Q: A tyrosine on a helix of the target, with a second tyrosine beside it and charged residues close by, is the landmark of this site. The target is the mercuric resistance operon regulatory protein from Psychrobacter, possibly one domain of it, and the binder is a 70-residue minibinder.
Target sequence: MVSAESIKPEPIRIGVLSEKTGATVETIRYYEKEGLLPEPFRSQSNYRLYNDSHVERLNFILRCRTLDMTLEEVRTLLGYWDAPNKECSEVNNLLDKHILAVEQQIAQLNQLRQHLTELRQKCTTESRAESCGILNTLADN
Starting binder sequence: GGRRRRIRAEMRRLVRIGQRRFGRNREVAEMLAVFARRAEADTDETEDDLDILVAIVRRQAAELRARLAQ

Folding the sequences together gives this model.
Amino acid sequence: MVSAESIKPEPIRIGVLSEKTGATVETIRYYEKEGLLPEPFRSQSNYRLYNDSHVERLNFILRCRTLDMTLEEVRTLLGYWDAPNKECSEVNNLLDKHILAVEQQIAQLNQLRQHLTELRQKCTTESRAESCGILNTLADN
Amino acid sequence: GGRRRRIRAEMRRLVRIGQRRFGRNREVAEMLAVFARRAEADTDETEDDLDILVAIVRRQAAELRARLAQ
């Protein structure tokens, strides 16, 4: 075929999609199986071809996963992505809940840090295990 | 019929191995759970599902080996 139309970005194969997004090939296919990423187009040789829409969608999914969102939360957000005229109040509520969950995790980690710091202070000098304040504290009921 | 049943059995075995060896990784555990469900569904995609599952397990095994070599 004479290449008369090269103005638009051309479809890419799964290996290139993997390179562009950082997702492994098996992760990409996993999202396809879960319906989060639409089925790719097929070349005349029947191998998978992805377009910019797939790249954008996969990047969105990956960013949500970086924020520790579950697959179901991502599926909910993608429902709004696919329906741009839909009101976004549910998306705002989902994000608010997720922010609260993250704040609770931060609080728990701060509490753990404080407890470990206090425990460490119980043994400020080198000592034998039998007289170690840290080990004795952990052994107490 | 028998081929699909054998492939599903192999999928279940790989899921169990993967969960035992790599299940502390949340993303891996989620993927393995998906393929556990798919192994119970008699679909036309069982061979493709097995291929993906094998790739997941092999990548995790290779990453573990690389860490142990350091």
What meets that tyrosine at the outset?

A: It is the target's Y30, and the binder's M31 and V34, both on helix 2, pack against it. Around it the contacts are mostly charged: the binder's E30 pairs with the target's R65, its E45, D48 and D49 with K33, and its R59 with E26. All of this is computed, not measured: the structures are models, and each verdict on binding comes from a model's score for the interface.

Q: The starting design is the first template. What do V34->T, E45->D, D51->E and A55->L do together?

A: In the template, V34 packs on the target's Y30 and E34, E45 forms a salt bridge with K33, D51 has no steady contact, and A55 only grazes E26. The mutant scores far above the template and replaces it. T34 keeps the packing and adds a hydrogen bond to the target's E34, D45 keeps the salt bridge, and the binder's unchanged F35 now packs on K33. The new hydrogen bond may help, since threonine is polar where valine is not, but four mutations came together and none can be credited alone.

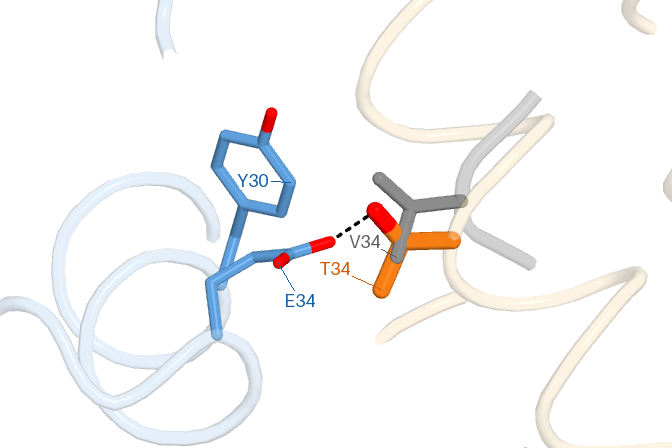
V34->T beside the target's Y30 and E34, with the old side chain in gray, the new one in orange and the target's residues in blue. In every panel, a dashed line is a polar contact in that particular model; the discussion ignores those that don't recur across predictions.

Q: On this new template, what about R37->F with D49->E?

A: Both old residues hold salt bridges, R37 with the target's E34 and D49 with its K33. The mutant is predicted to be a far weaker binder, so the template stays. The model finds no dependable pose, leaving no new contacts to read. Phenylalanine cannot replace arginine's charge, which may matter; glutamate keeps the acid but is longer, and its share is unknown.

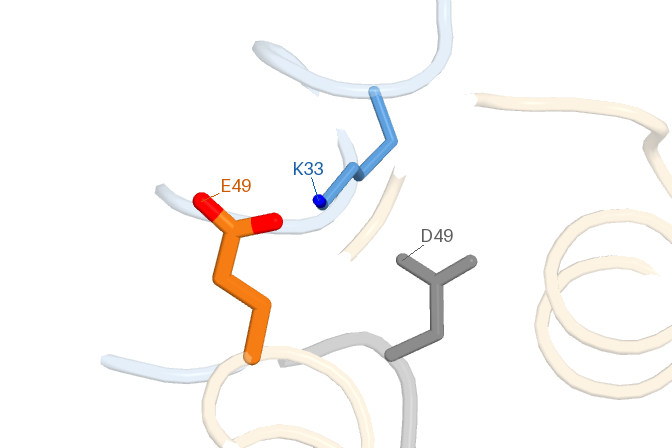
D49->E laid onto the template's pose, near the target's K33.

Q: And E27->H with T34->F?

A: E27, on helix 2, lightly touches the target's T27, Y31 and R65, while T34 packs on Y30 and E34 and hydrogen-bonds to E34. By the model, this mutant is more likely to bind, and it becomes the template. H27 packs on T27, Y30 and Y31 and hydrogen-bonds to T27; F34 packs on Y30, K33 and E34. The binder's E51 gains a salt bridge with R29, though R37 loses its own with E34. Two aromatic side chains beside the target's tyrosines probably suit this patch, but the pair can't be split.

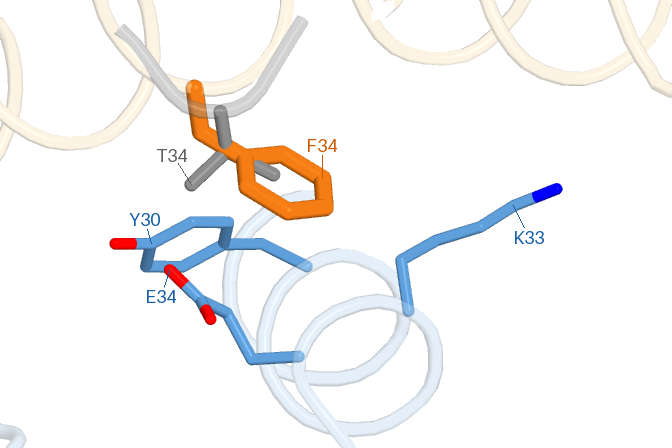
T34->F beside the target's Y30, K33 and E34.

Q: Now Q19->R, F34->V, T46->D and L55->A on that template?

A: F34 packs on the target's Y30, K33 and E34, and L55 on E26; Q19 and T46 have no steady contact. Predicted binding is greatly diminished, and the template is kept. V34 still reaches Y30 and E34 but not K33, A55 still packs on E26, and H27 no longer packs on T27 or Y31. The smaller side chain at 34 may leave the aromatic patch less well covered, though the other mutations could contribute.

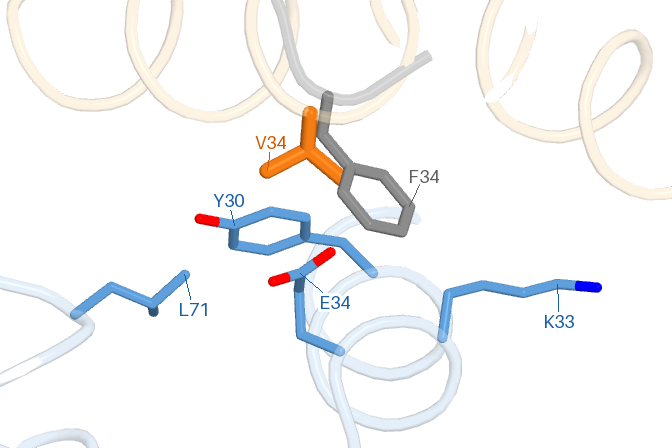
F34->V near the target's Y30, K33, E34 and L71.

Q: What happens with E30->K and L55->Y?

A: E30 forms a salt bridge with the target's R65, and L55, on helix 3, packs on E26. The mutant scores far below the template, which remains in place, and no trustworthy pose emerges. Lysine would set positive charge against R65's positive charge, a likely problem, but the effect of tyrosine at 55 is not separated.

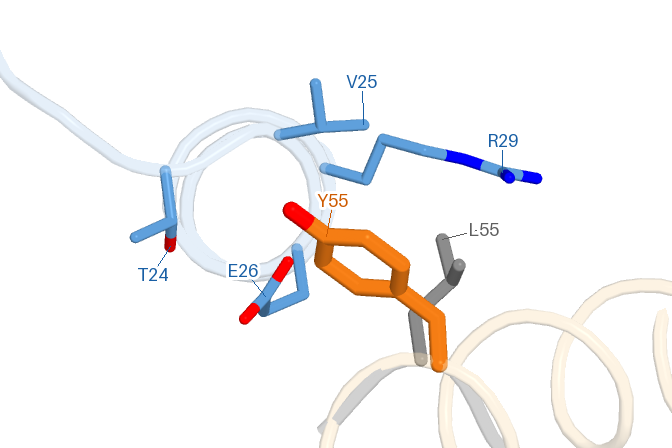
L55->Y laid onto the template's pose, near the target's T24, V25, E26 and R29.

Q: Suppose E30->I, F35->M, D49->M and L55->K are made together?

A: The template has E30 paired with the target's R65, D49 with K33, L55 packed on E26 and F35 just grazing Y30. This mutant is far less likely to bind, by the model, so nothing is carried forward. Its pose is unreliable. Isoleucine and methionine remove two acids that face basic residues, which is a plausible cause, without showing which mutation weighs most.

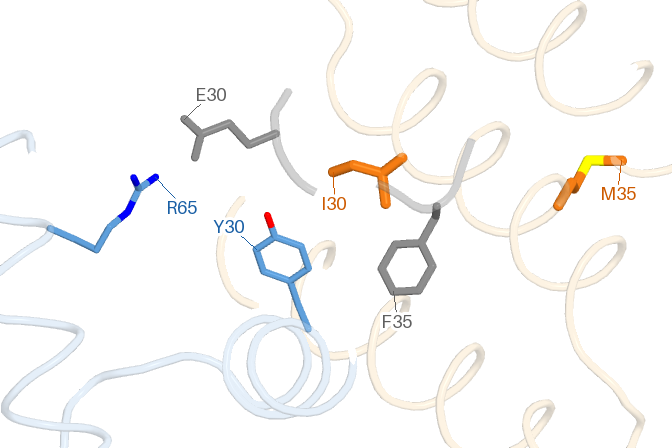
E30->I and F35->M laid onto the template's pose, near the target's Y30 and R65.

Q: How does the template respond to R26->H and R59->T?

A: R26 forms a salt bridge with the target's D68; R59 packs on T24 and E26 and pairs with E26's charge. The mutant scores level with the template, which is retained. H26 only brushes R65, T59 hydrogen-bonds to E26, and the binder's M31 now also packs on E26. Those newer contacts may offset the lost salt bridges, but the pair was tried only together.

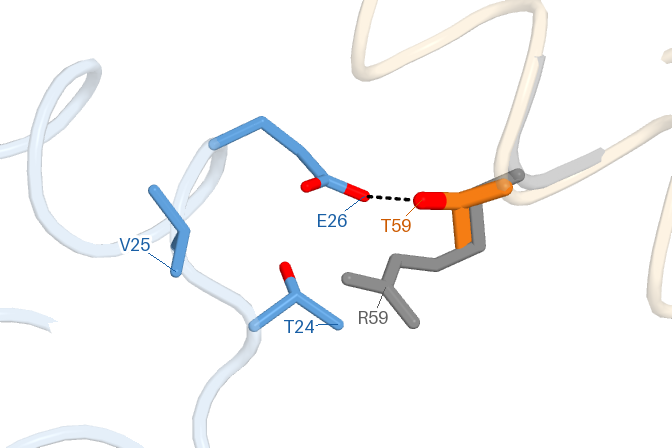
R59->T near the target's T24, V25 and E26.

Q: Then R26->Q, F34->T, D48->L and D49->Q?

A: Here R26 pairs with the target's D68, D48 with R29, K33 and R48, and D49 with K33, while F34 packs on Y30, K33 and E34. The mutant is expected to be a much weaker binder, and the template holds. The model commits to no pose. Three charged side chains become neutral opposite charged partners, probably a heavy loss, and the phenylalanine goes as well.

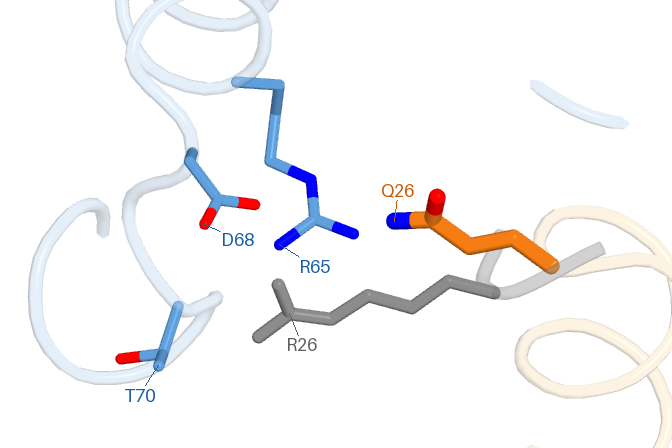
R26->Q laid onto the template's pose, near the target's R65, D68 and T70.

Q: What of E10->I, H27->E, L55->A and L64->R?

A: H27 packs on the target's T27, Y30 and Y31 and hydrogen-bonds to T27; L55 packs on E26; E10 and L64 make no steady contact. The mutant scores below the template, so it is set aside. E27 keeps only a hydrogen bond to Y31, while A55 still packs on E26. Losing the aromatic ring beside the two tyrosines may explain part of the drop.

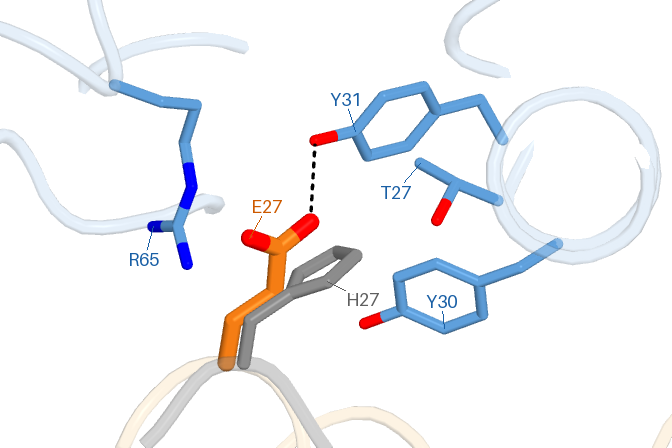
H27->E near the target's T27, Y30, Y31 and R65.

Q: Next, E30->G and R38->Y?

A: E30 holds its salt bridge with the target's R65, while R38 sits near K33, a like charge. Binding is predicted to diminish greatly, and the template is unchanged. No credible pose is found. Glycine has no side chain to answer R65, a likely cost; any relief from removing the positive charge at 38 does not rescue the pair.

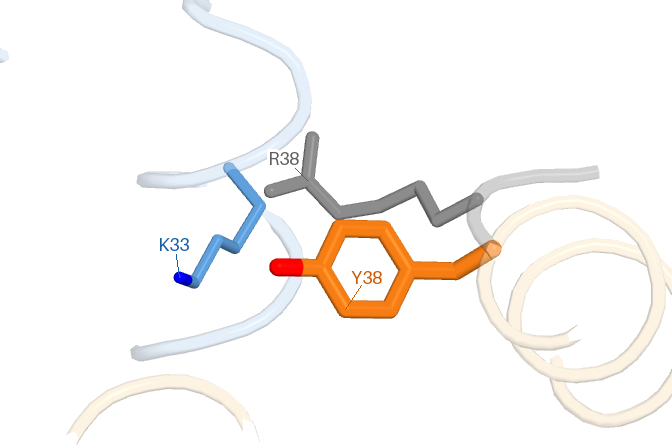
R38->Y laid onto the template's pose, near the target's K33.

Q: And E30->L, L55->G, I56->F and R59->L as a set?

A: E30 pairs with the target's R65 and R59 with E26; R59 also packs on T24 and E26, and L55 and I56 both pack on E26. By the model, the mutant is far less likely to bind than the template, which stays. Again there is no pose to rely on. Leucine cannot keep either salt bridge, which may be central, but four changes blur the cause.

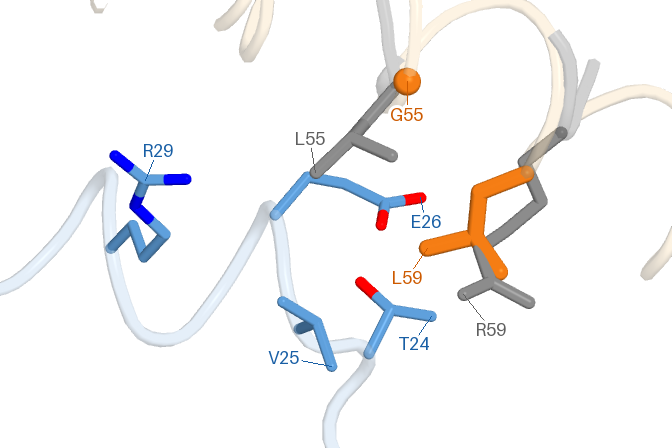
R59->L and L55->G laid onto the template's pose, near the target's T24, V25, E26 and R29.

Q: What if D48->Y comes with L55->W?

A: D48, on helix 3, forms salt bridges with the target's R29, K33 and R48, and L55 packs on E26. The mutant scores far below the template, so neither mutation is kept. Yet contacts persist: Y48 packs on all three basic residues and hydrogen-bonds to R48, W55 packs on E26, and the side chain of R26 hydrogen-bonds to D68's backbone. Tyrosine's lack of negative charge is a possible reason, but the contacts alone don't account for so large a fall.

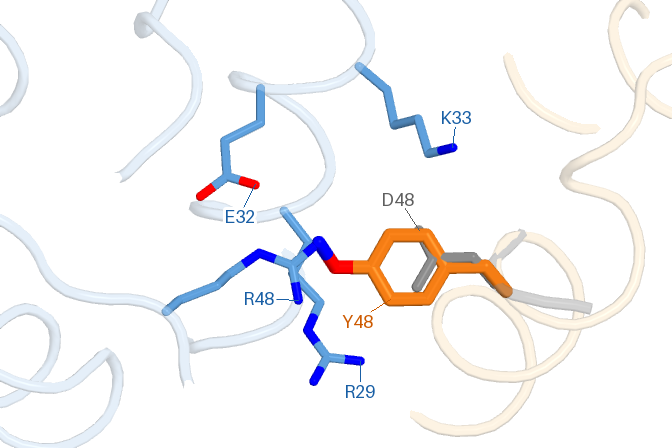
D48->Y near the target's R29, E32, K33 and R48.

Q: How about H27->E, F34->S, A41->V and L55->A?

A: In the template, H27 packs on the target's T27, Y30 and Y31 and hydrogen-bonds to T27, F34 packs on Y30, K33 and E34, and L55 packs on E26; A41 has no steady contact. The mutant is expected to be a weaker binder, and the template survives. E27 gains a salt bridge with R65, S34 packs on Y30 and hydrogen-bonds to E34, R37 pairs with E34, R38 packs on K33, and A55 stays on E26. The added polar contacts apparently don't repay the loss of two aromatic side chains.

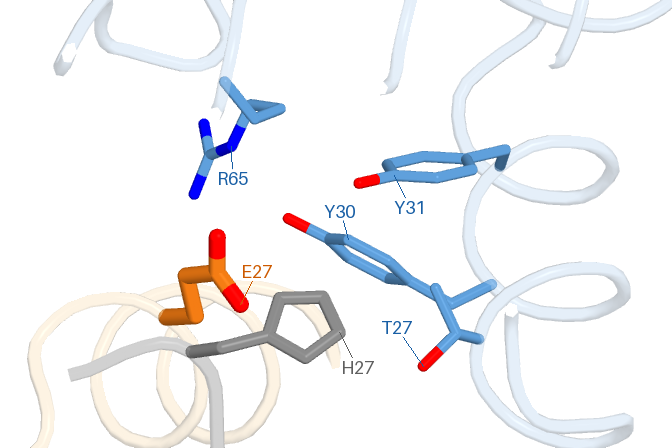
H27->E near the target's T27, Y30, Y31 and R65.

Q: And M31->H with R59->W?

A: M31 packs on the target's Y30; R59 packs on T24 and E26 and forms a salt bridge with E26. Predicted binding falls steeply, and the template remains. The modelled pose can't be trusted. Tryptophan is bulky and cannot pair with E26's charge, a likely handicap, though the change at 31 may count too.

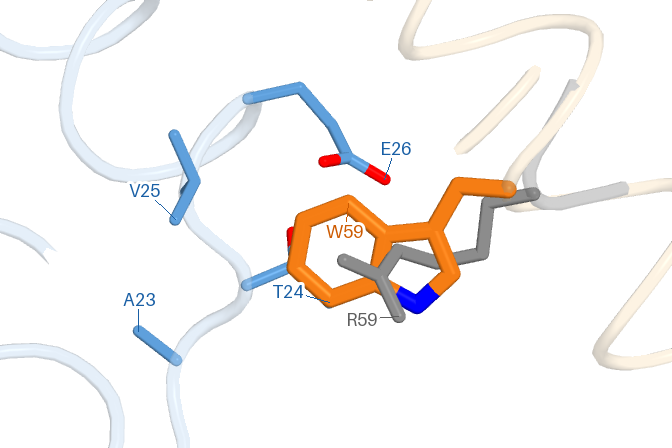
R59->W laid onto the template's pose, near the target's A23, T24, V25 and E26.

Q: What does E30->D do alongside L55->A?

A: E30 pairs with the target's R65, and L55 packs on E26. The mutant is about as likely to bind as the template, by the model, and does not displace it. D30 keeps the salt bridge with R65 and A55 still packs on E26, although D48 loses its link to R48. Retaining the acid at 30 probably explains why so little changes.

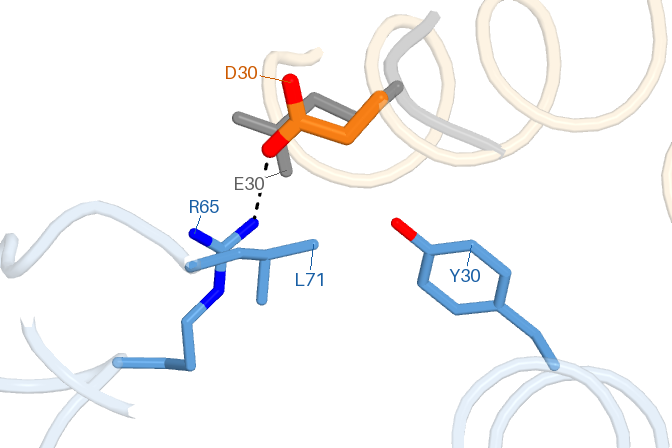
E30->D near the target's Y30, R65 and L71.

Q: Finally, R26->Q and R59->F?

A: R26 forms a salt bridge with the target's D68; R59 packs on T24 and E26 and pairs with E26. The mutant scores far below the template, which therefore stands, and the model offers no firm pose. Both mutations remove a positive charge facing an acid, a plausible shared cause.

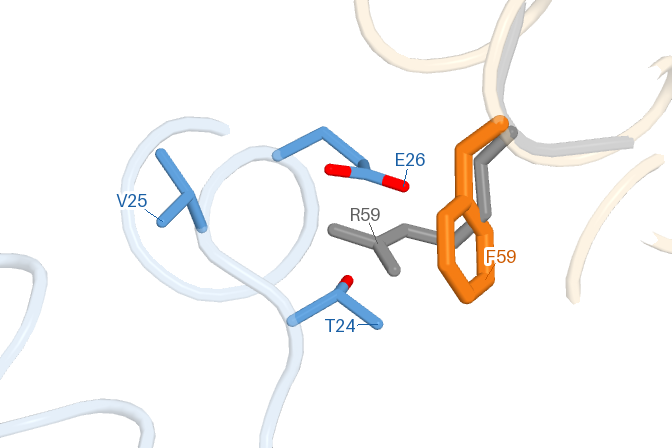
R59->F laid onto the template's pose, near the target's T24, V25 and E26.

Q: Which design is best overall?

A: The template set by E27->H with T34->F, which also carries E45->D, D51->E and A55->L. It is predicted to be a far stronger binder than the starting design.
Best binder sequence: GGRRRRIRAEMRRLVRIGQRRFGRNRHVAEMLAFFARRAEADTDDTEDDLEILVLIVRRQAAELRARLAQ

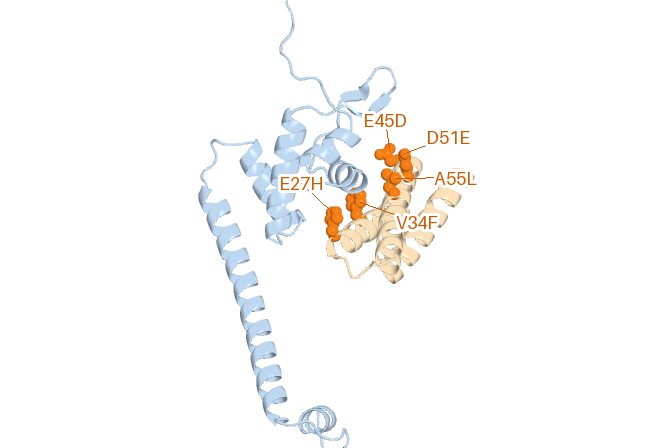
The whole final complex, with the target in pale blue, the binder in pale orange and the side chains that differ from the start as orange spheres.

Q: So what does this target want from a binder?

A: The predictions favor an aromatic patch framed by matched charges. Against the target's Y30 and its neighbors, they favor histidine at 27 and phenylalanine at 34, with M31 packing alongside; glutamate at 27, or a smaller side chain at 34, appears only in mutants that score below that template.

At 30 they favor an acid facing R65: aspartate, tried with L55->A, holds level, while every mutant with lysine, isoleucine, glycine or leucine there falls far. Acids at 45, 48 and 49 face K33, and D48 also meets R29 and R48; replacing 48 or 49 always accompanies a large drop, even when D49 becomes glutamate, though never in isolation.

R26 faces D68 and R59 faces E26. Histidine at 26 and threonine at 59 are tolerated together, but glutamine at 26, or leucine, tryptophan or phenylalanine at 59, appears only in mutants that fare far worse. At 55, leucine or alanine can pack on E26, while tyrosine, lysine, glycine and tryptophan turn up only in heavy losses. The safest reading is to keep the charges opposed, keep the aromatics by the tyrosines, and avoid bulky swaps on helix 3. Most mutations were tried in company, so these are leanings, not proofs.